# Redesigning a three-helix face against mycothiol acetyltransferase

The target is mycothiol acetyltransferase from Actinomycetes, possibly one domain of it; the enzyme carries out the last step in making the protective thiol mycothiol. The binder is a 76-residue miniprotein.

Target sequence: MATATVRPATDDDVDAIMGIQDRTWRTAYAGLLPEEAFASLTSDAARSHWTDAVHAGDGFHLLVALEGDEIVGFAAAARYAGAGDLSIAEVSALLVEPRWGRRGHGGRLLATAATALRAAGEQTGRVWVPEADAASRGFYARAGWEPDGAVRTLDTGTGTIREIRMAGTLDLRLVE

Starting binder sequence: DLSLEYWLLRDFFIAFYYAKKYFKDSKFKFKSDNKDDRRFFKELIKFMKKYFEENETINFKKMFKEFMEEYFEKYG

In silico complex, binder last:
């Protein structure tokens, strides 16, 4: 059986990352984003941005989850720039292919990011989650994170997305 | 802060869509070796993060219009 692992992304992973983002977003945000926004996900500009992210370093963590040799998910996380003296990090993306869901890939991605962020001195993680996304809310709740009271509404021009912020310790309580 | 330059968020791609519409049929492209383009997107990301902190409702069209007004005042 293939080994499930997590590692930092490389240049060779960029196309897989873009594909995962494109497929998950087209399903999750159908009717909520302008159709032309989806075309940007696979553009040369997007490829350039992901390539830059692979090489960003400096406290930015872009990780891929593998099932055997297949990239099945990714996560992006870094210190929250607005934290001042606080030790806060933000998860800006954590996506797993739907067919590979509930196989522990999300948990391994978050745990690996949290370990790297703690090693860099961060103590608290934050993430914005669509309020309607019960699966994502449950995932972060199982990691020990809770809604922290912050909410926002995004008007995309095509629809609206209400999000809540969840926050908790980077010393995670994940069950496989 | 270098982390701001490398965030590839849903919100960035929506803002990128509005940038393409603002310049309409121009061949607007993000090019990493063009310093005007890099400055534009660096400032846009910085503006968006501040805007998101200050507002509970984020209207992307209105936000982008406000950004362009500030950007032209500073660099125009």
């Amino acid at each position: 059986m293939a080994t499930a692992t997590v590692r930092p992304a490389t240049d060779d992973d960029v196309d897989a990352i873009m594909g995962i983002q494109d497929r998950t977003w087209r399903t999750a945000y159908a009717g909520l984003l302008p159709e032309e926004a989806f075309a940007s996900l696979t553009s040369d500009a997007a490829r350039s941005h992901w390539t830059d992210a692979v090489h960003a370093g400096d406290g930015f963590h872009l990780l891929v989850a593998l099932e055997g040799d297949e990239i099945v998910g990714f996560a992006a996380a870094a210190r929250y720039a607005g934290a001042g003296d606080l030790s806060i990090a933000e998860v800006s993306a954590l996506l797993v292919e739907p067919r590979w869901g509930r196989r522990g890939h999300g948990g391994r991605l978050l745990a690996t990011a949290a370990t790297a962020l703690r090693a860099a001195g961060e103590q608290t993680g934050r993430v914005w989650v669509p309020e309607a996304d019960a699966a994502s809310r449950g995932f972060y709740a199982r990691a020990g994170w809770e809604p922290d009271g912050a909410v926002r509404t995004l008007d995309t021009g095509t629809g609206t997305i209400r999000e809540i912020r969840m926050a908790g310790t980077l010393d995670l309580r994940l069950v496989e | 802060d270098l982390s701001l330059e490398y965030w590839l968020l849903r919100d960035f791609f929506i803002a990128f869509y509005y940038a393409k519409k603002y310049f309409k049929d121009s061949k607007f492209k993000f090019k990493s070796d063009n310093k005007d383009d890099r400055r534009f997107f660096k400032e846009l990301i910085k503006f968006m993060k501040k805007y998101f902190e200050e507002n509970e409702t984020i209207n992307f069209k209105k936000m982008f219009k406000e950004f362009m007004e500030e950007y032209f005042e500073k660099y125009g």

Every structure here is a computed model, and every verdict on binding is a prediction drawn from the modelled interface, not a measurement.

The site is mostly a helical surface, with greasy patches around the target's Trp25, Leu41, Ala45, Ala46 and Ala53. Beside it lies a strand running from Val151 to Asp155, with the charged residues Arg152 and Glu163 close by. In the starting model, the binder's Phe13 fills a pocket formed by Trp25, Ser40, Leu41 and Ala46, while Tyr17 lies against Pro34, Glu36 and Ala37. Arg10 and Asp11 form salt bridges with Glu163 and Arg152, respectively. The binder's own short strand, residues 57 to 59, pairs with the target's strand through the backbone.

Each round below tested one or more replacements on the best design so far. Replacements were carried forward only when the result became the new best.

## Round 1: arginine in place of Ile45

Putting arginine in place of Ile45, on helix 3, is predicted to leave binding about the same, so the starting design remained the best design so far. Ile45 had no steady contact with the target, and the arginine only grazed the target's His49. Little was lost or gained, probably because this position sits at the margin of the interface.

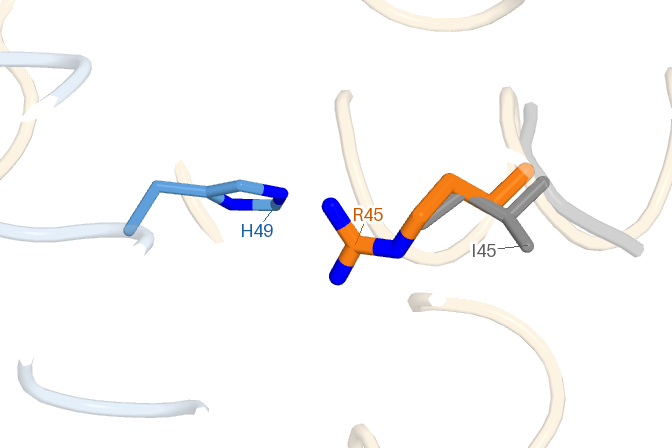
Close-up of arginine (orange) in place of Ile45 (gray), with the target's His49 in blue. Here and below, any dashes link polar atoms that lie close in one sampled model; the discussion ignores those that don't recur across predictions.

## Round 2: methionine for Asp1, histidine for Tyr6, proline for Glu56

With methionine in place of Asp1, histidine in place of Tyr6 and proline in place of Glu56, the binder is predicted to bind far worse, and it was set aside. Tyr6, on helix 1, had rested on the target's Asp52, Ala53 and Ala56; Glu56 had paired through its backbone with Thr153; Asp1 had touched nothing steadily. The variant's placement was too uncertain to read new contacts. Proline, which lacks a backbone N–H, may have disturbed the pairing, but the three changes cannot be separated.

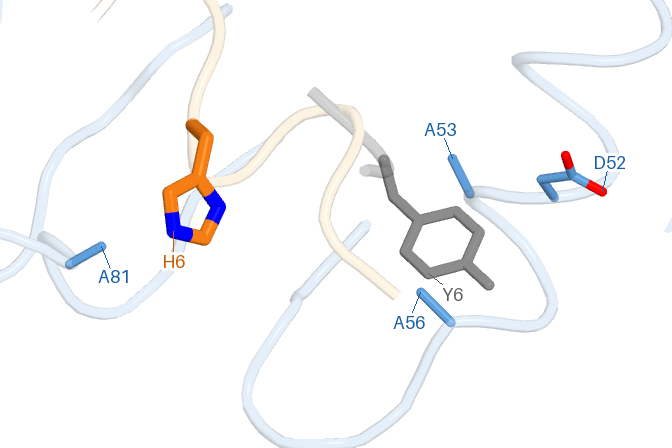
Close-up of histidine in place of Tyr6, laid onto the earlier design's pose, with the target's Asp52, Ala53, Ala56 and Ala81.

## Round 3: phenylalanine for Trp7, leucine for Phe52, glycine for Glu53

Phenylalanine in place of Trp7, leucine in place of Phe52 and glycine in place of Glu53 are together predicted to weaken binding, so the starting design still stood. Position 7 had no steady contact before or after. On helix 3, Phe52 had lain against the target's Arg152, which leucine scarcely reached, and Glu53 had hydrogen-bonded to Tyr80. Glycine has no side chain to make that bond, a likely part of the loss, though the round does not isolate it.

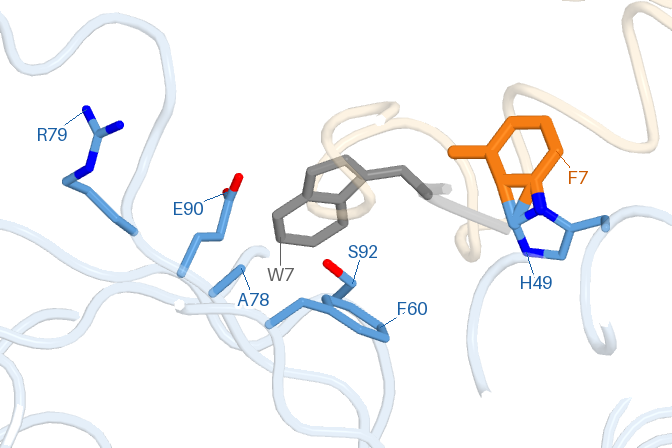
Close-up of phenylalanine in place of Trp7, with the target's His49, Phe60, Ala78, Arg79, Glu90 and Ser92.

## Round 4: serine for Leu9, isoleucine for Phe16, leucine for Phe41

Serine in place of Leu9, isoleucine in place of Phe16 and leucine in place of Phe41 are together predicted to strengthen binding by a large margin. This became the best design so far, and all three were carried forward. Curiously, the direct contacts thinned: Leu9 had packed against Ser92 and Phe16 against Ser40 and Ala45, while their successors made only light contact with Trp25 and Ser40. Leu41 just brushed His49. Meanwhile Arg10 gained contacts with the target's Leu33 and Ile161. Perhaps the smaller side chains let the binder settle better, but credit cannot be divided among them.

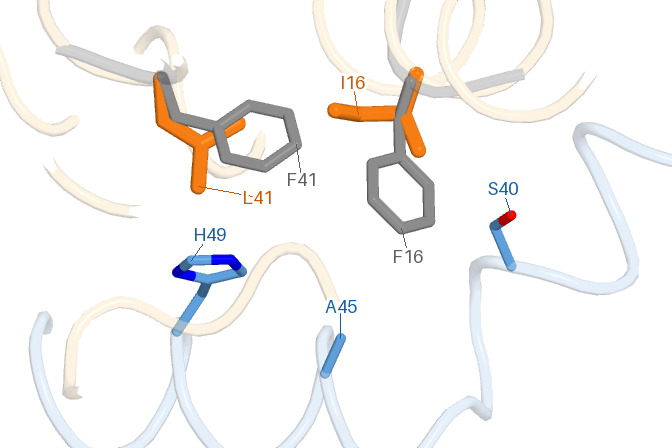
Close-up of isoleucine in place of Phe16 and leucine in place of Phe41, with the target's Ser40, Ala45 and His49.

## Round 5: lysine in place of Asn59

Lysine in place of Asn59 is predicted to bind far worse, and the round 4 design was kept. Asn59 sits on the binder's strand, where it hydrogen-bonded to the target's Asp155 and packed against it. Lysine made no steady contact, despite carrying a charge opposite to that of the aspartate. Its longer, flexible chain is probably a poor substitute for the compact amide.

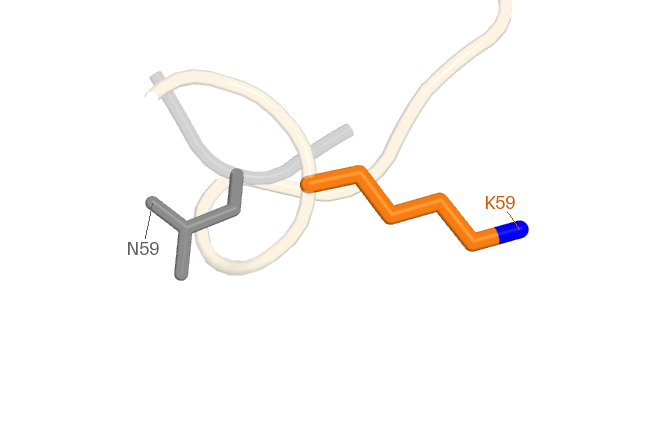
Close-up of lysine in place of Asn59, with the old binder laid onto the new pose; no target residue is close enough to be drawn.

## Round 6: asparagine for Asp1, arginine for Tyr17, isoleucine for Phe52

Asparagine in place of Asp1, arginine in place of Tyr17 and isoleucine in place of Phe52 are together predicted to weaken binding severely, leaving the best design so far unchanged. Tyr17, on helix 2, had covered the target's Pro34, Glu36 and Ala37, and Phe52 had packed against Arg152 and Leu154. No reliable placement emerged for the variant. Arginine may be a poor replacement for an aromatic ring beside proline and alanine, but the changes were made together.

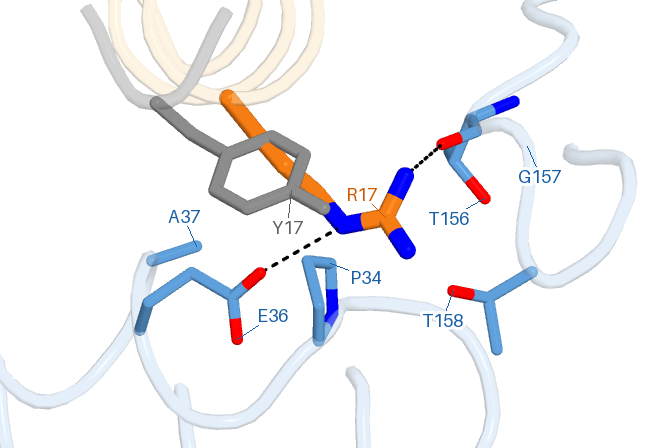
Close-up of arginine in place of Tyr17, with the target's Pro34, Glu36, Ala37, Thr156, Gly157 and Thr158.

## Round 7: phenylalanine in place of Asn59

Phenylalanine in place of Asn59 is predicted to bind far worse, so asparagine stayed. The position again faced Asp155, and this variant's pose was too unsure to show what took the place of the old contacts. Phenylalanine's side chain cannot hydrogen-bond to the aspartate, which plausibly accounts for some of the loss.

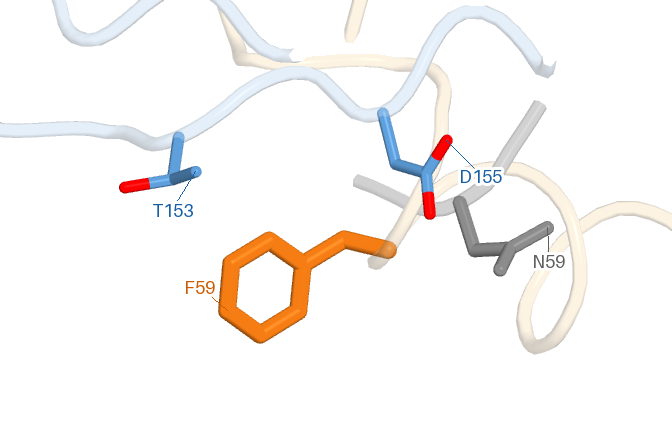
Close-up of phenylalanine in place of Asn59, laid onto the earlier design's pose, with the target's Thr153 and Asp155.

## Round 8: isoleucine for Leu8, phenylalanine for Leu41, tyrosine for Phe60

Isoleucine in place of Leu8, phenylalanine in place of Leu41 and tyrosine in place of Phe60 are together predicted to bind far worse, and none was kept. Ile8 held its backbone hydrogen bond to Gln21 and still touched Trp50, but exchanged His49 for the target's Ala53, Phe60 and Ala76. Phe41 lost the light touch on His49. Tyr60 kept its backbone pairing with Asp155 but moved from Leu154 to Thr156. Elsewhere, Lys20 lost its hydrogen bond to Ser40, and Ile14 its packing on Thr156. The damage looks spread out, with no single culprit.

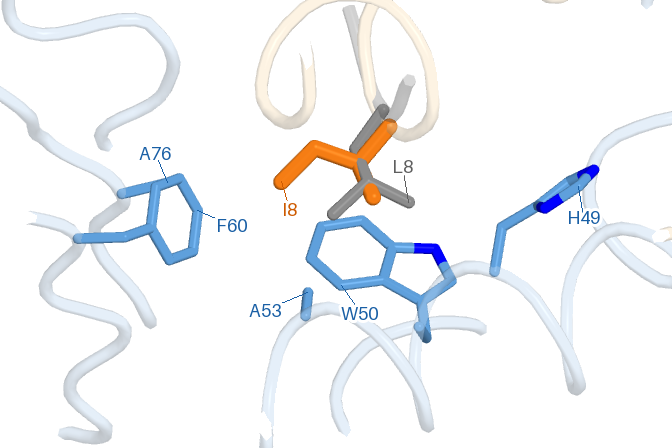
Close-up of isoleucine in place of Leu8, with the target's His49, Trp50, Ala53, Phe60 and Ala76.

## Round 9: leucine in place of Ile16

Leucine in place of Ile16 is predicted to make no real difference, and isoleucine remained. Ile16 had only grazed the target's Ser40, and leucine lost even that. The two side chains are similar in size and greasiness, which fits the flat result.

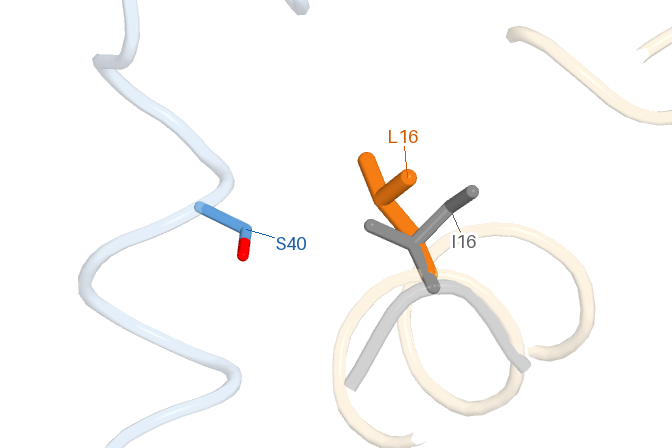
Close-up of leucine in place of Ile16, with the target's Ser40.

## Round 10: leucine in place of Trp7

Leucine in place of Trp7 is predicted to bind better, and it became part of the new best design so far. Both side chains packed against the target's His49. Around them, Ser32 gained a backbone hydrogen bond to His49 and Phe60 gained contact with Thr156, while Arg10 lost Ile161, Phe30 its backbone bond to His49, and Glu53 its bond to Tyr80. The smaller leucine may allow a more favorable fit, but this mixed exchange does not explain the gain by itself.

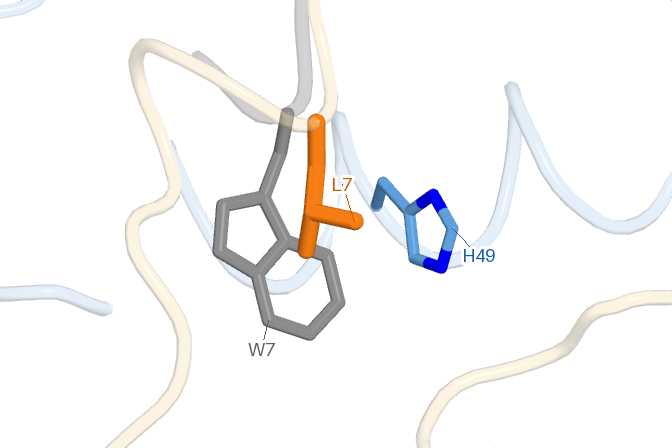
Close-up of leucine in place of Trp7, with the target's His49.

## Round 11: lysine for Leu4, lysine for Leu8, isoleucine for Phe13

Lysine in place of Leu4, lysine in place of Leu8 and isoleucine in place of Phe13 are together predicted to bind far worse, so the round 10 design held. The whole binder shifted. Leu4 had packed on Asp52, Ala53 and the target's Phe60; its lysine made only slight contact elsewhere. Lys8 found a salt bridge with Glu163 but also came near the like-charged Arg152. Ile13 kept Ser40 and Leu41 but lost Trp25 and Ala46. Exchanging two greasy side chains for charged ones probably cost more than the new salt bridge returned.

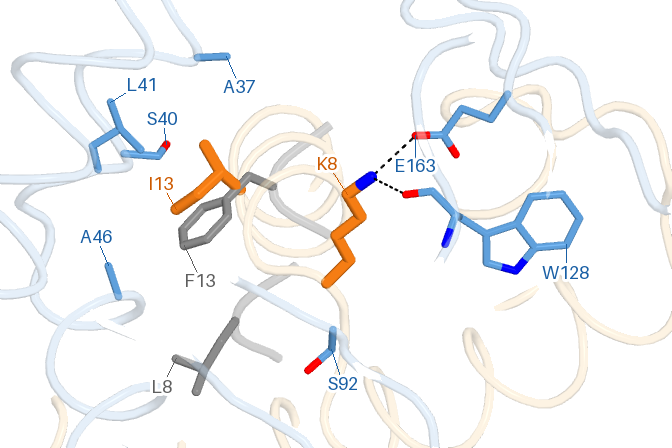
Close-up of isoleucine in place of Phe13 and lysine in place of Leu8, with the target's Ala37, Ser40, Leu41, Ala46, Ser92, Trp128 and Glu163.

## Round 12: methionine in place of Leu7

Methionine in place of Leu7 is predicted to weaken binding, and leucine was retained. Methionine still packed on His49, so that contact is not the explanation. Nearby, Phe13 lost Ala46 and Ser32 lost its backbone bond to His49, though Glu53 regained Tyr80. Methionine's more flexible chain may suit this spot less well.

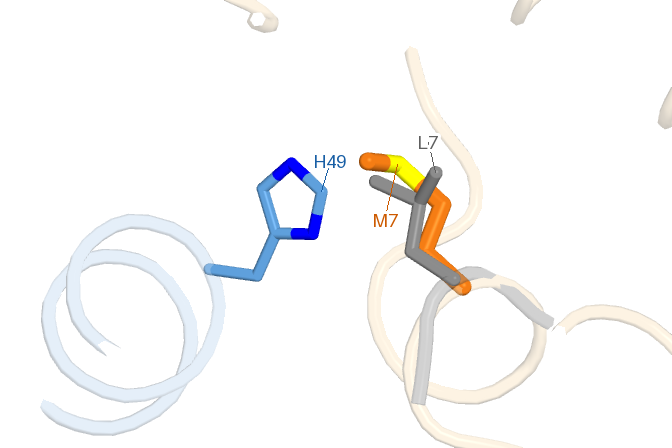
Close-up of methionine in place of Leu7, with the target's His49.

## Round 13: serine for Leu8, phenylalanine for Tyr17, threonine for Glu56

Serine in place of Leu8, phenylalanine in place of Tyr17 and threonine in place of Glu56 are together predicted to bind worse, and the best design so far did not change. Phe17 kept all of Tyr17's packing, and Thr56 kept the backbone pairing with Thr153. Ser8, however, gave up Gln21, His49 and Trp50 for a faint touch on Ser92, and the binder shifted. The small, polar serine is the likeliest weak point, though the round does not prove it.

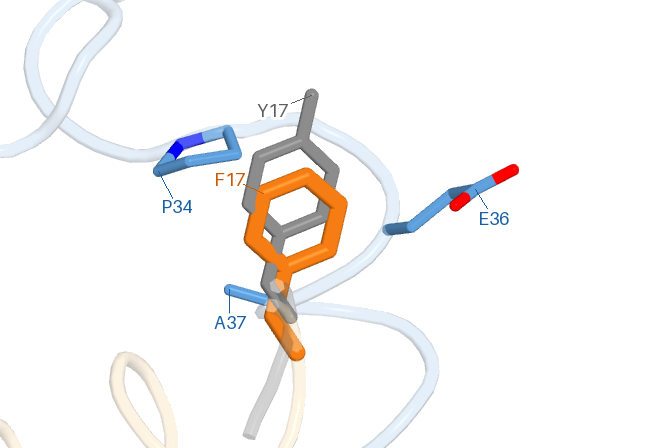
Close-up of phenylalanine in place of Tyr17, with the target's Pro34, Glu36 and Ala37.

## Round 14: phenylalanine in place of Leu4

Phenylalanine in place of Leu4 is predicted to bind about as well as leucine, which therefore stayed. It kept the contacts with Asp52, Ala53 and the target's Phe60 and added Ala56. Both side chains are greasy, and the extra contact evidently brought no clear benefit.

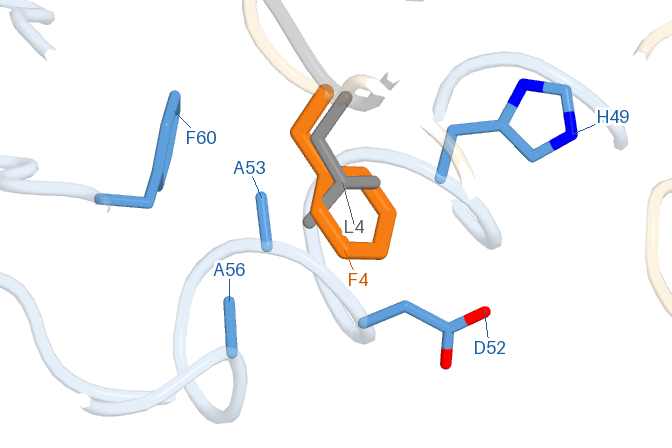
Close-up of phenylalanine in place of Leu4, with the target's His49, Asp52, Ala53, Ala56 and Phe60.

## Round 15: leucine in place of Asp37

Leucine in place of Asp37 is predicted to weaken binding, and aspartate was kept. Neither side chain touched the target steadily. Other contacts were reshuffled: Asn59 gained a hydrogen bond to Asp155, while Lys20 lost its bond to Ser40 and Lys31 its packing on Ala45. Those changes point both ways and leave the result largely unexplained.

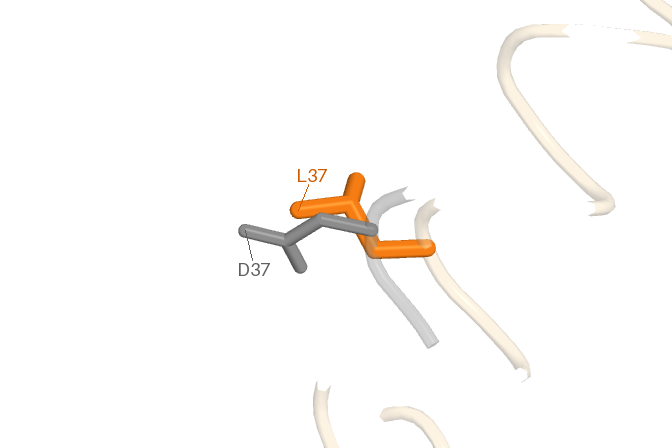
Close-up of leucine in place of Asp37; no target residue is close enough to be drawn.

## Round 16: valine for Leu7, asparagine for Asp33, asparagine for Phe60

Valine in place of Leu7, asparagine in place of Asp33 and asparagine in place of Phe60 are together predicted to bind far worse, and were not adopted. Leu7 had packed on His49, Asp33 had barely met Ser48, and Phe60 had covered Leu154 and Thr156. The variant had no dependable pose. Polar asparagine is probably a poor stand-in for phenylalanine against Leu154, but the effects remain entangled.

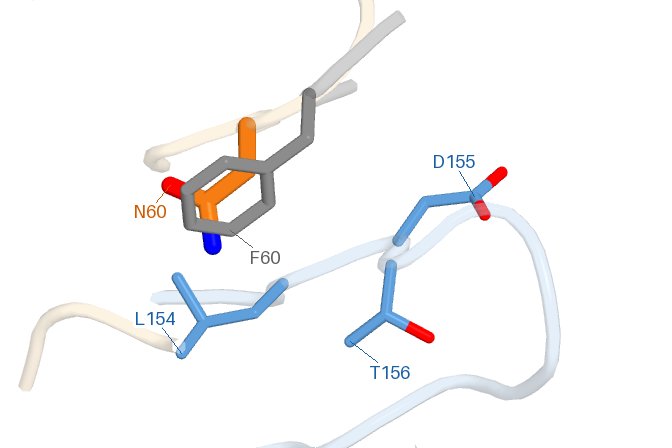
Close-up of asparagine in place of Phe60, laid onto the earlier design's pose, with the target's Leu154, Asp155 and Thr156.

## The overall best design

The round 10 design finished as the overall best, and is predicted to bind far better than the start. It carries Leu7, Ser9, Ile16 and Leu41.

Final binder sequence: DLSLEYLLSRDFFIAIYYAKKYFKDSKFKFKSDNKDDRRFLKELIKFMKKYFEENETINFKKMFKEFMEEYFEKYG

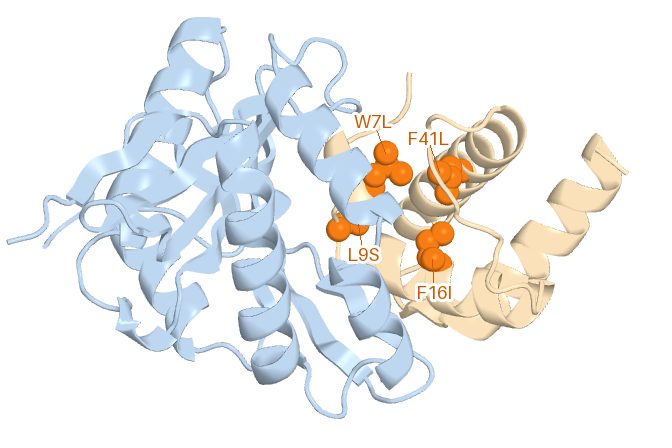
The whole final complex, with the target in pale blue, the binder in pale orange and the side chains that differ from the start as orange spheres.

## What this target wants from a binder

The predictions favor a greasy helical face with polar groups at a few defined points. On helix 1, position 4 accepts leucine or phenylalanine against Asp52, Ala53 and the target's Phe60. Position 7 favors leucine over tryptophan or methionine, though all three can reach His49. Leucine is the best choice seen at position 8; isoleucine, lysine and serine all appeared in weaker designs, but always alongside other changes.

On helix 2, Phe13 and Tyr17 supply broad packing, and Arg10 and Asp11 offer charges that match Glu163 and Arg152. Arginine at 17 and isoleucine at 13 appeared only in losing combinations, so caution there is reasonable but unproven. Position 16 takes isoleucine or leucine equally well.

The clearest warning concerns the strand: Asn59, beside Asp155, gave way to neither lysine nor phenylalanine without a large predicted loss, each tested alone. Next to it, Phe60 is best left as it is, since tyrosine and asparagine both came with large losses, though in company. The backbone pairing with Thr153 and Asp155 also deserves protection, which makes proline at 56 a risk. Finally, absence of contact does not make a position free to change: Ile45 tolerated arginine, but Asp37 did not welcome leucine.